A polar glutamine sits amid hydrophobic side chains on one helix of the target, cyclic pyranopterin monophosphate synthase. An 88-residue minibinder is modelled across this helix and the neighbouring strands and loops. All structures and binding effects here are computed, with no experimental measurement behind them.

Target: MKKSSHIDNKGNVQMVDVADKAITKRKAIASGTITASHKTIDSIKENTNKKGDVLSVARIAGIQAAKKTSELIPLAHPIEISNVKIDFEINNKHEQIKCIVEVSSVGKTGVEIESLMAAQISLLTIYDMCKYLDRSMLISDVKLLLKEGGKSGKFKRNK

Starting binder: GIEEEFEEYRKNADEGDRSIVSILYYMAMSPKFDEELFSLFLRNFLNSDGLSRESKRFLRRILEDLIERGFDSEAIREALERVERQLQ

Here is the predicted structure of the unmutated complex.
């Protein structure tokens, strides 16, 4: 019978040692951008979109996506999230809405995946609600801005 | 297989890329693979400020694996072509 590749030199099964992963405060920030026509952005700003309050619906969808990441990505570890904050910055001059997501938890794993999931789903919700008005919208620049907590240190994107 | 290749990728990838590629890998490996959502996520991530060549090579590997498993749709093929163009 062939031994597992996880057998050490003493013939013992070598499991991943989760005791080395400290329970710490974890935070991640992700962002992304949706480019849309002036008409579409005005409908969002003035809350005159026929589908309802676009940014409020997108915020709710993003929060749910962060909390339910393990349901969307079954191989991701379930994480008890302590806070999700989603903000939108509207820039009429550049025809853009920027989504900024901050996720916090206390646990053994980071929340960078959850922050990115929330950003994607928030932006896709804006896209879906506004596509009847604007079919050329573009979601871009979805990225991790900050990760902190845990033993591996801090990640922070410049600009 | 691809599982071992992913673990090797994770060891070498920078933090920002690792998170993005991990989302896509876990979605692709899910028994409940949602091709439409995966394709949307991938497209949006590829519109970002630039994944490394190593990350794009592994994304190509993910897409090739999906095709070998029978997910040979127009969306997956277009994604593969896009990744391949970015690798040139």
């Amino acid at each position: 019978m062939k031994k597992s590749s996880h057998i050490d030199n003493k013939g013992n099964v070598q499991m991943v040692d989760v005791a080395d992963k400290a329970i710490t405060k974890r935070k991640a920030i992700a962002s992304g951008t949706i480019t849309a026509s002036h008409k579409t952005i005005d409908s969002i700003k003035e809350n005159t979109n026929k589908k309802g309050d676009v940014l409020s619906v997108a915020r709710i969808a993003g929060i749910q996506a962060a909390k339910k990441t393990s349901e969307l990505i079954p191989l991701a570890h379930p994480i008890e999230i302590s806070n999700v904050k989603i903000d939108f910055e509207i820039n009429n001059k550049h025809e853009q809405i920027k989504c900024i997501v901050e996720v916090s938890s206390v646990g053994k794993t980071g929340v960078e995946i959850e922050s990115l999931m929330a950003a994607q789903i928030s932006l896709l919700t804006i896209y879906d609600m506004c596509k009847y008005l604007d079919r050329s919208m573009l979601i871009s620049d979805v990225k991790l801005l900050l990760k902190e907590g845990g033993k591996s240190g801090k990640f922070k994107r410049n600009k | 297989g691809i599982e071992e290749e992913f673990e090797e990728y994770r060891k070498n990838a920078d933090e920002g890329d690792r998170s993005i590629v991990s989302i896509l890998y876990y979605m692709a490996m899910s028994p409940k693979f949602d091709e439409e959502l995966f394709s949307l996520f991938l497209r949006n991530f590829l519109n970002s400020d630039g994944l490394s060549r190593e990350s794009k090579r592994f994304l190509r590997r993910i897409l090739e694996d999906l095709i070998e498993r029978g997910f040979d749709s127009e969306a997956i093929r277009e994604a593969l072509e896009r990744v391949e163009r970015q690798l040139q």

Each step makes substitutions in the parent sequence, the best binder so far.

Does valine in place of Gly16, a loop residue grazing the target's Leu144, Phe155 and Arg157, make the modelled binder stickier?

Prediction: No, far less sticky. No reliable bound arrangement emerges. The loop may need glycine's small size or backbone freedom.

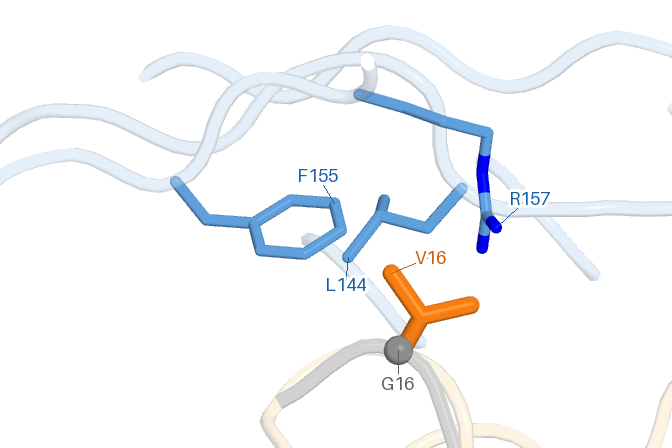
Valine (orange) in place of Gly16 (gray), overlaid on the parent's pose, with target Leu144, Phe155 and Arg157 (blue). Each close-up shows one of several predicted models, with close polar atoms joined by dashes; some don't hold up in repeat predictions, and the text doesn't count them.

Binder Ser19 rests against target Glu112, while binder Asn44 hydrogen-bonds to target Gln120 and touches Ile139. Are alanine in place of Ser19 and leucine in place of Asn44 together expected to enhance or reduce affinity?

Prediction: Reduce it, greatly. The binder's placement becomes uncertain. Leucine cannot form asparagine's side-chain hydrogen bond, although this step alone cannot separate the substitutions.

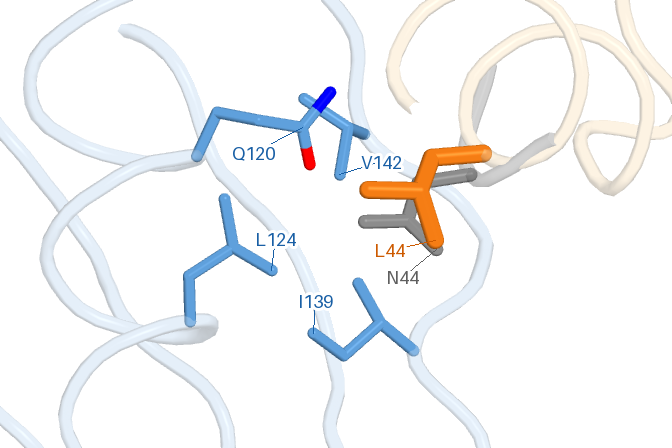
Leucine in place of Asn44, with target Gln120, Leu124, Ile139 and Val142.

Would alanine in place of Gly16, beside target Leu144, Phe155 and Arg157, give a stronger predicted partner?

Prediction: No, a much weaker one. Even an added methyl group leaves the docking unresolved, suggesting tight space or a backbone shape that favors glycine.

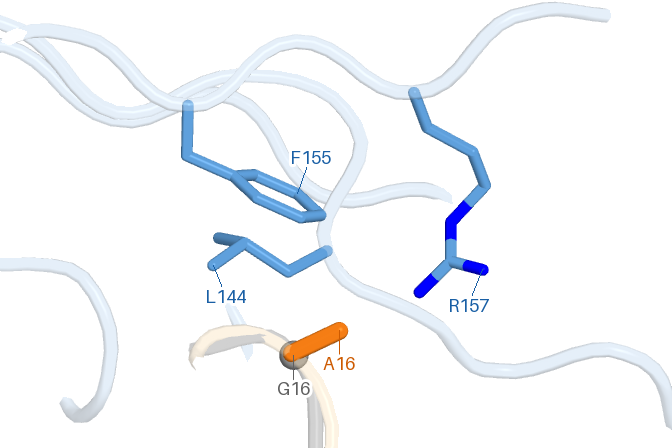
Alanine in place of Gly16, overlaid on the parent's pose, with target Leu144, Phe155 and Arg157.

Binder Glu15 forms a salt bridge with target Lys147, touches Phe155 and lies near the like-charged Glu112. Would skipping arginine in place of Glu15 mean missing a better predicted binder?

Prediction: No, binding declines sharply. No dependable complex appears, plausibly because reversing the charge turns attraction to Lys147 into repulsion.

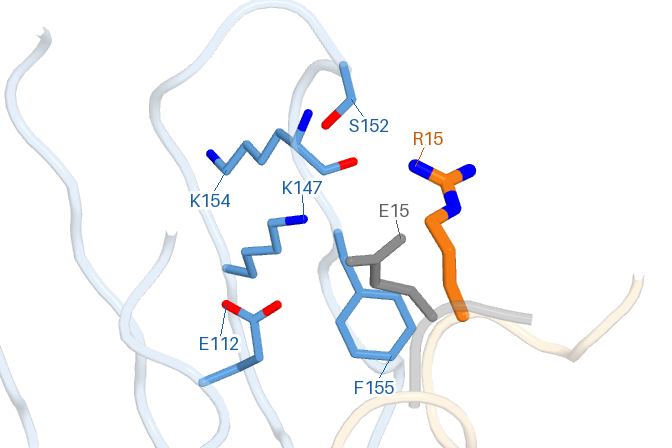
Arginine in place of Glu15, overlaid on the parent's pose, with target Glu112, Lys147 and Phe155.

Ile23, on the binder's second helix, nestles among target Ile73, Ile113, Leu116 and Met117; binder Asp49 makes no lasting contact. With tryptophan in place of Ile23 and glutamine in place of Asp49, is modelled binding tighter, looser or the same?

Prediction: Far looser. The interface is no longer well defined. Tryptophan may overfill the hydrophobic patch, though glutamine could contribute.

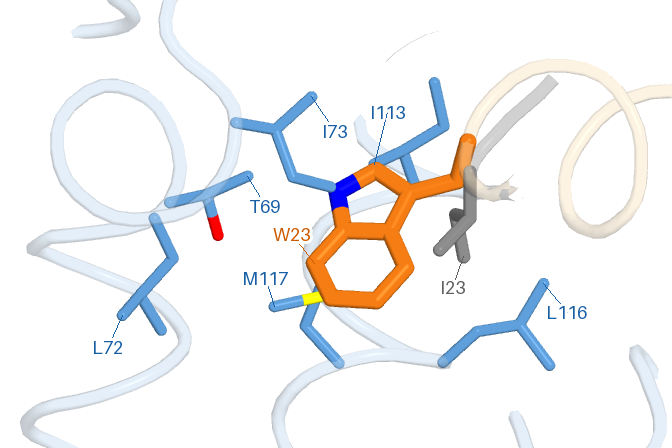
Tryptophan in place of Ile23, overlaid on the parent's pose, with target Ile73, Ile113, Leu116 and Met117.

In the binder's loops, Gly16 skims target Leu144, Phe155 and Arg157, and Ser48 meets target Asp141. Do tryptophan in place of Gly16 and arginine in place of Ser48 make the modelled binder stickier?

Prediction: No, much less sticky. It finds no clear position. This fits the other Gly16 replacements, but arginine's share is unknown.

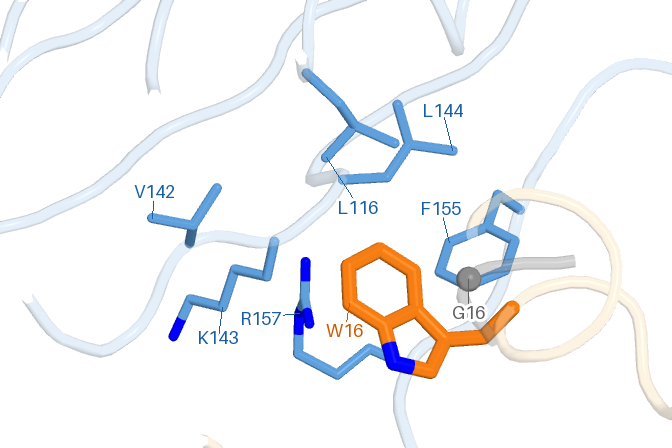
Tryptophan in place of Gly16, with target Leu116, Leu144, Phe155 and Arg157.

On the binder's third helix, Asn44 hydrogen-bonds to target Gln120, and Phe45 lies against target Gln120 and Val142. Are aspartate in place of Asn44 and tyrosine in place of Phe45 expected to enhance or reduce affinity?

Prediction: Reduce it, steeply. The new contacts cannot be trusted. Burying either a charge or an extra hydroxyl could be costly.

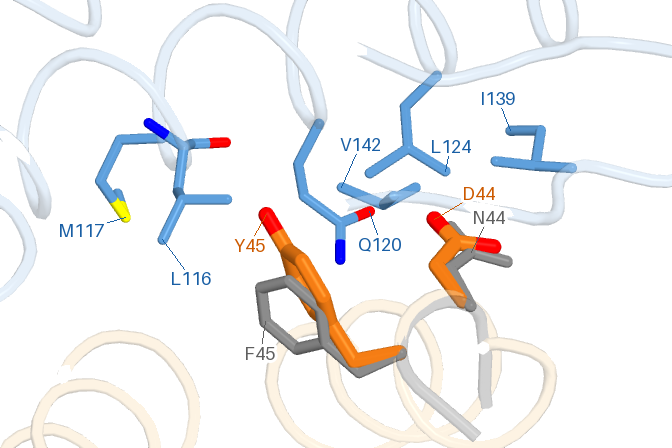
Aspartate and tyrosine in place of Asn44 and Phe45, overlaid on the parent's pose, with target Gln120, Ile139 and Val142.

Binder Ser19 touches target Glu112, and binder Tyr26 leans on target Ile73 and Leu75. Would alanine in place of Ser19 with arginine in place of Tyr26 give a stronger predicted partner?

Prediction: Yes, a stronger partner, and both substitutions enter the parent sequence. Ala19 still meets Glu112, while Arg26 keeps the Ile73 contact but loses Leu75. Alanine may steady the helix, and arginine's long stem can lie along a hydrophobic surface, but neither earns sole credit. Alanine's presence here suggests that leucine at position 44 caused the earlier loss.

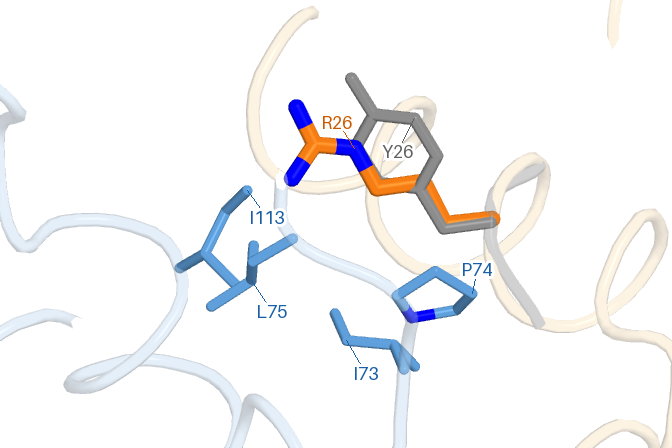
Arginine in place of Tyr26, with target Ile73, Pro74, Leu75 and Ile113.

Arg18, on the binder's second helix, has no consistent target contact. Would skipping lysine in place of Arg18 mean missing a better predicted binder?

Prediction: No, it binds about the same, so arginine stays. Lysine keeps the charge and likewise finds no regular partner.

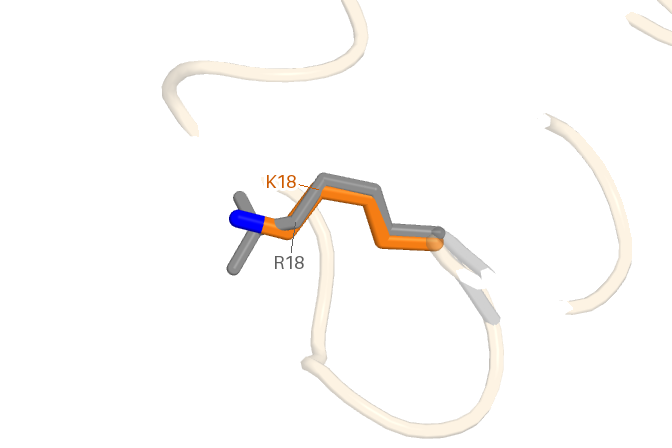
Lysine in place of Arg18, with no target residue close enough to draw.

Binder Phe41 sits against target Met117, Gln120, Ile121 and Leu124, its backbone hydrogen-bonding to Gln120; binder Ser52 makes no persistent contact. With isoleucine in place of Phe41 and glutamate in place of Ser52, is computed binding tighter, looser or the same?

Prediction: Much looser. No convincing complex forms. Isoleucine probably cannot cover the surface that the ring spans, although glutamate's effect is not isolated.

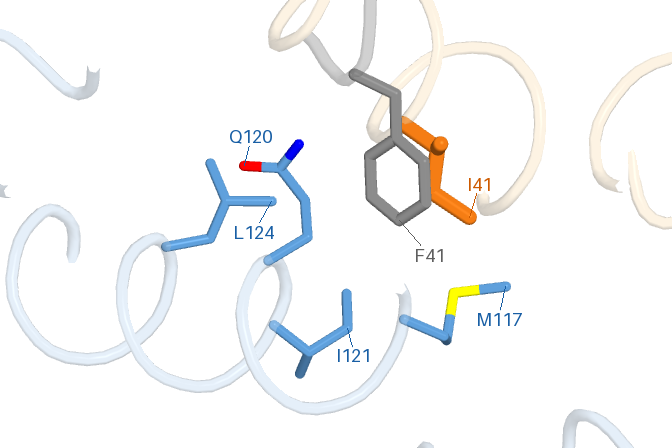
Isoleucine in place of Phe41, with target Met117, Gln120, Ile121 and Leu124.

Binder Ala19 abuts target Glu112, and binder Ser48 now only brushes target Asp141. Do phenylalanine in place of Ala19 and lysine in place of Ser48 make the modelled binder stickier?

Prediction: No, far less sticky. Docking becomes doubtful. The ring may crowd Glu112, but a positive residue at position 48 has now accompanied a large loss twice.

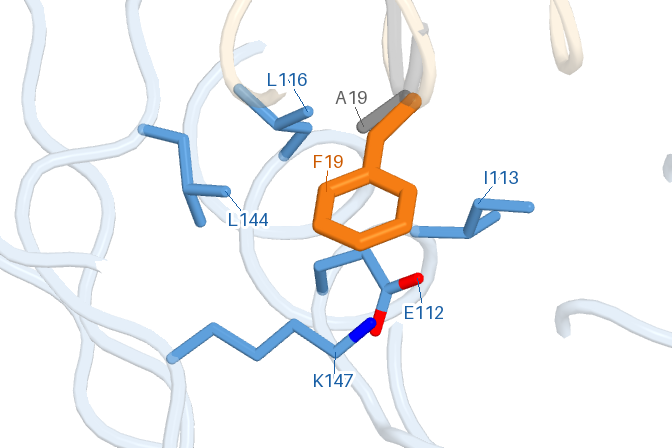
Phenylalanine in place of Ala19, overlaid on the parent's pose, with target Glu112, Ile113 and Leu116.

Is valine in place of Leu24, a second-helix residue without sustained target contact, expected to enhance or reduce affinity?

Prediction: Neither, and leucine stays. Valine also remains off the interface, and the fold apparently tolerates it.

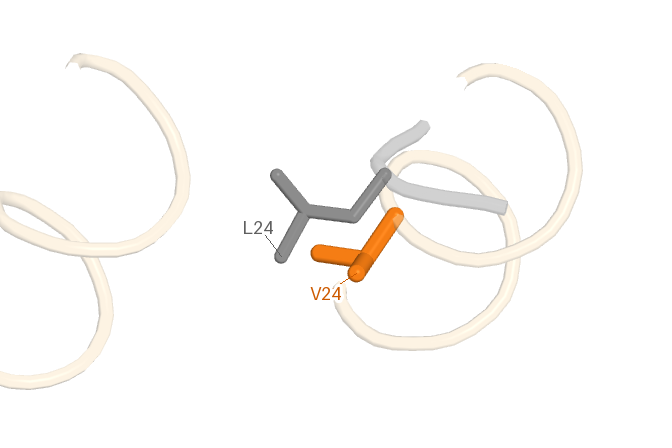
Valine in place of Leu24, with no target residue close enough to draw.

Would phenylalanine in place of Met27, which lightly touches target Ile73 from the second helix, give a stronger predicted partner?

Prediction: No, a far weaker one, with no settled placement. So light a contact hardly explains the loss; perhaps a rigid ring cannot fit where methionine bends.

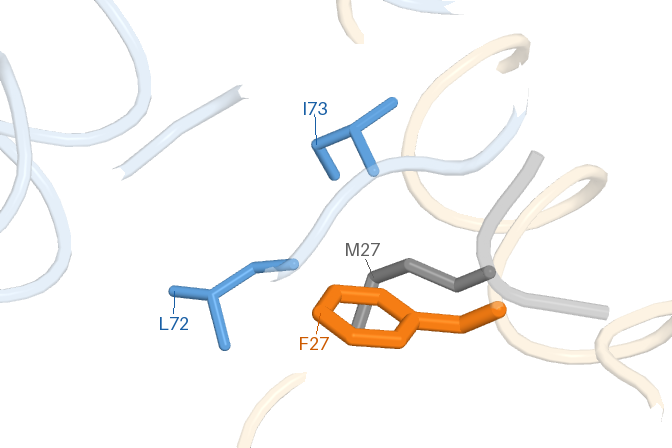
Phenylalanine in place of Met27, with target Leu72 and Ile73.

Ser22, on the same binder helix, just reaches target Ile113. Would skipping glutamate in place of Ser22 mean missing a better predicted binder?

Prediction: Yes, it binds better and joins the parent sequence. Glu22 rests against Ile113, and binder Arg26 gains contact with target Pro74. Glutamate's longer stem and greater helix preference may both help.

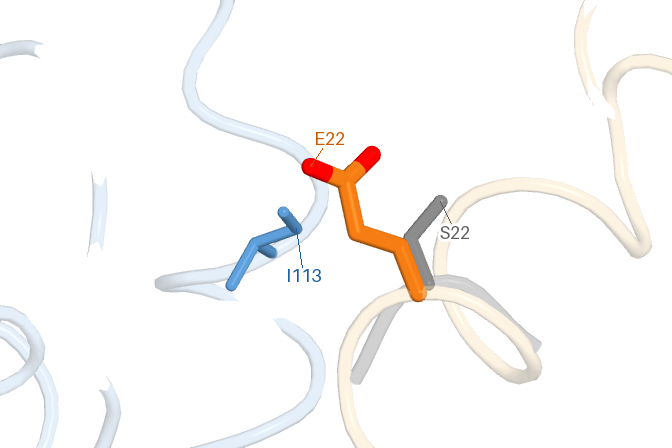
Glutamate in place of Ser22, with target Ile113.

Val83, on the binder's fifth helix, has no regular target contact. With isoleucine in place of Val83, is computed binding tighter, looser or the same?

Prediction: About the same, so valine stays. Isoleucine adds no contact, which probably explains the tie.

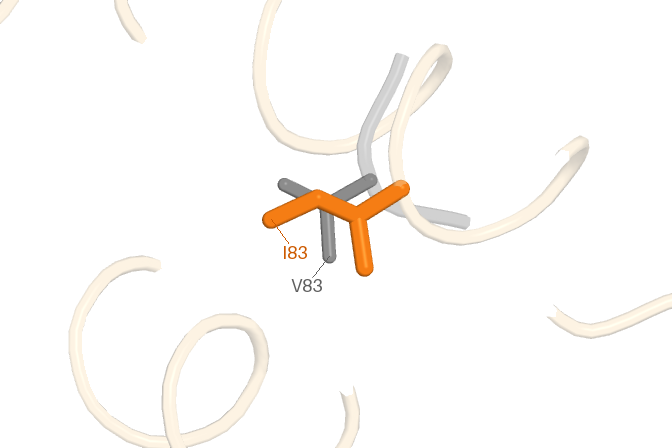
Isoleucine in place of Val83, with no target residue close enough to draw.

Does phenylalanine in place of Leu59, a fourth-helix residue lacking stable target contact, make the modelled binder stickier?

Prediction: No, much less sticky, and the complex is poorly defined. Target contacts do not explain this; the ring may disturb the binder's own packing.

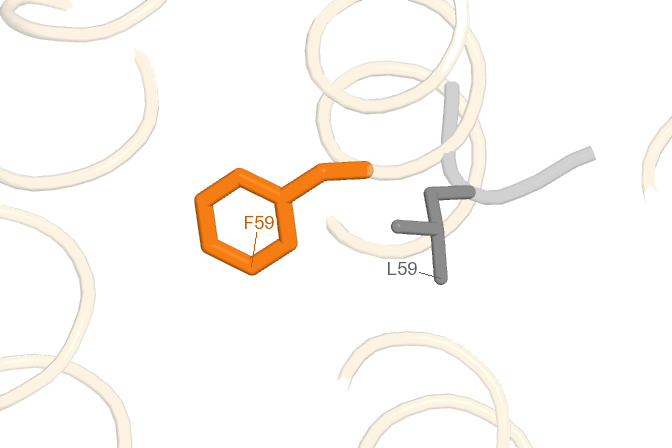
Phenylalanine in place of Leu59, with no target residue close enough to draw.

Is tryptophan in place of Ser30, a loop residue lying against target Pro74, expected to enhance or reduce affinity?

Prediction: Reduce it, so serine stays. Trp30 still meets Pro74, and binder Ser48 regains its contact with target Asp141, so the contacts leave the decline unexplained.

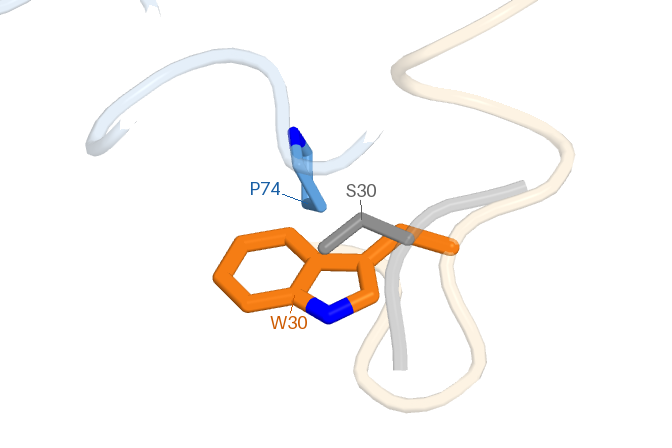
Tryptophan in place of Ser30, with target Pro74.

The best design carries alanine in place of Ser19, glutamate in place of Ser22 and arginine in place of Tyr26, and is predicted to bind far better than the start.

Final binder: GIEEEFEEYRKNADEGDRAIVEILYRMAMSPKFDEELFSLFLRNFLNSDGLSRESKRFLRRILEDLIERGFDSEAIREALERVERQLQ

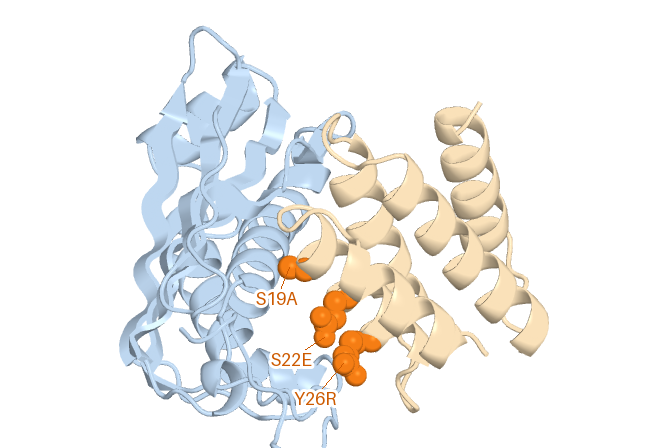
The final complex, with the target pale blue, the binder pale orange and the side chains that differ from the start as orange spheres.

The predictions favor a binder that covers the target's helical hydrophobic surface with aliphatic Ile20, Ile23 and Leu40 and aromatic Phe41 and Phe45. Binder Asn44 and the Phe41 backbone hydrogen-bond to target Gln120, binder Asn47 bonds to the backbone of target Ile139, and the binder's acidic Glu15 pairs with target Lys147. Of these, positions 20, 40 and 47 are untested, and 23, 41, 44 and 45 are varied only in pairs.

Around that centre, the predictions favor a binder with glycine at 16, small residues at 19 and 30, flexible methionine at 27, and long polar side chains at 22 and 26 whose stems reach target Ile113, Ile73 and Pro74. They disfavor reversing the charge at 15, replacing Gly16, and adding aromatic bulk at 27, 30 or 59, and probably at 19 or 23.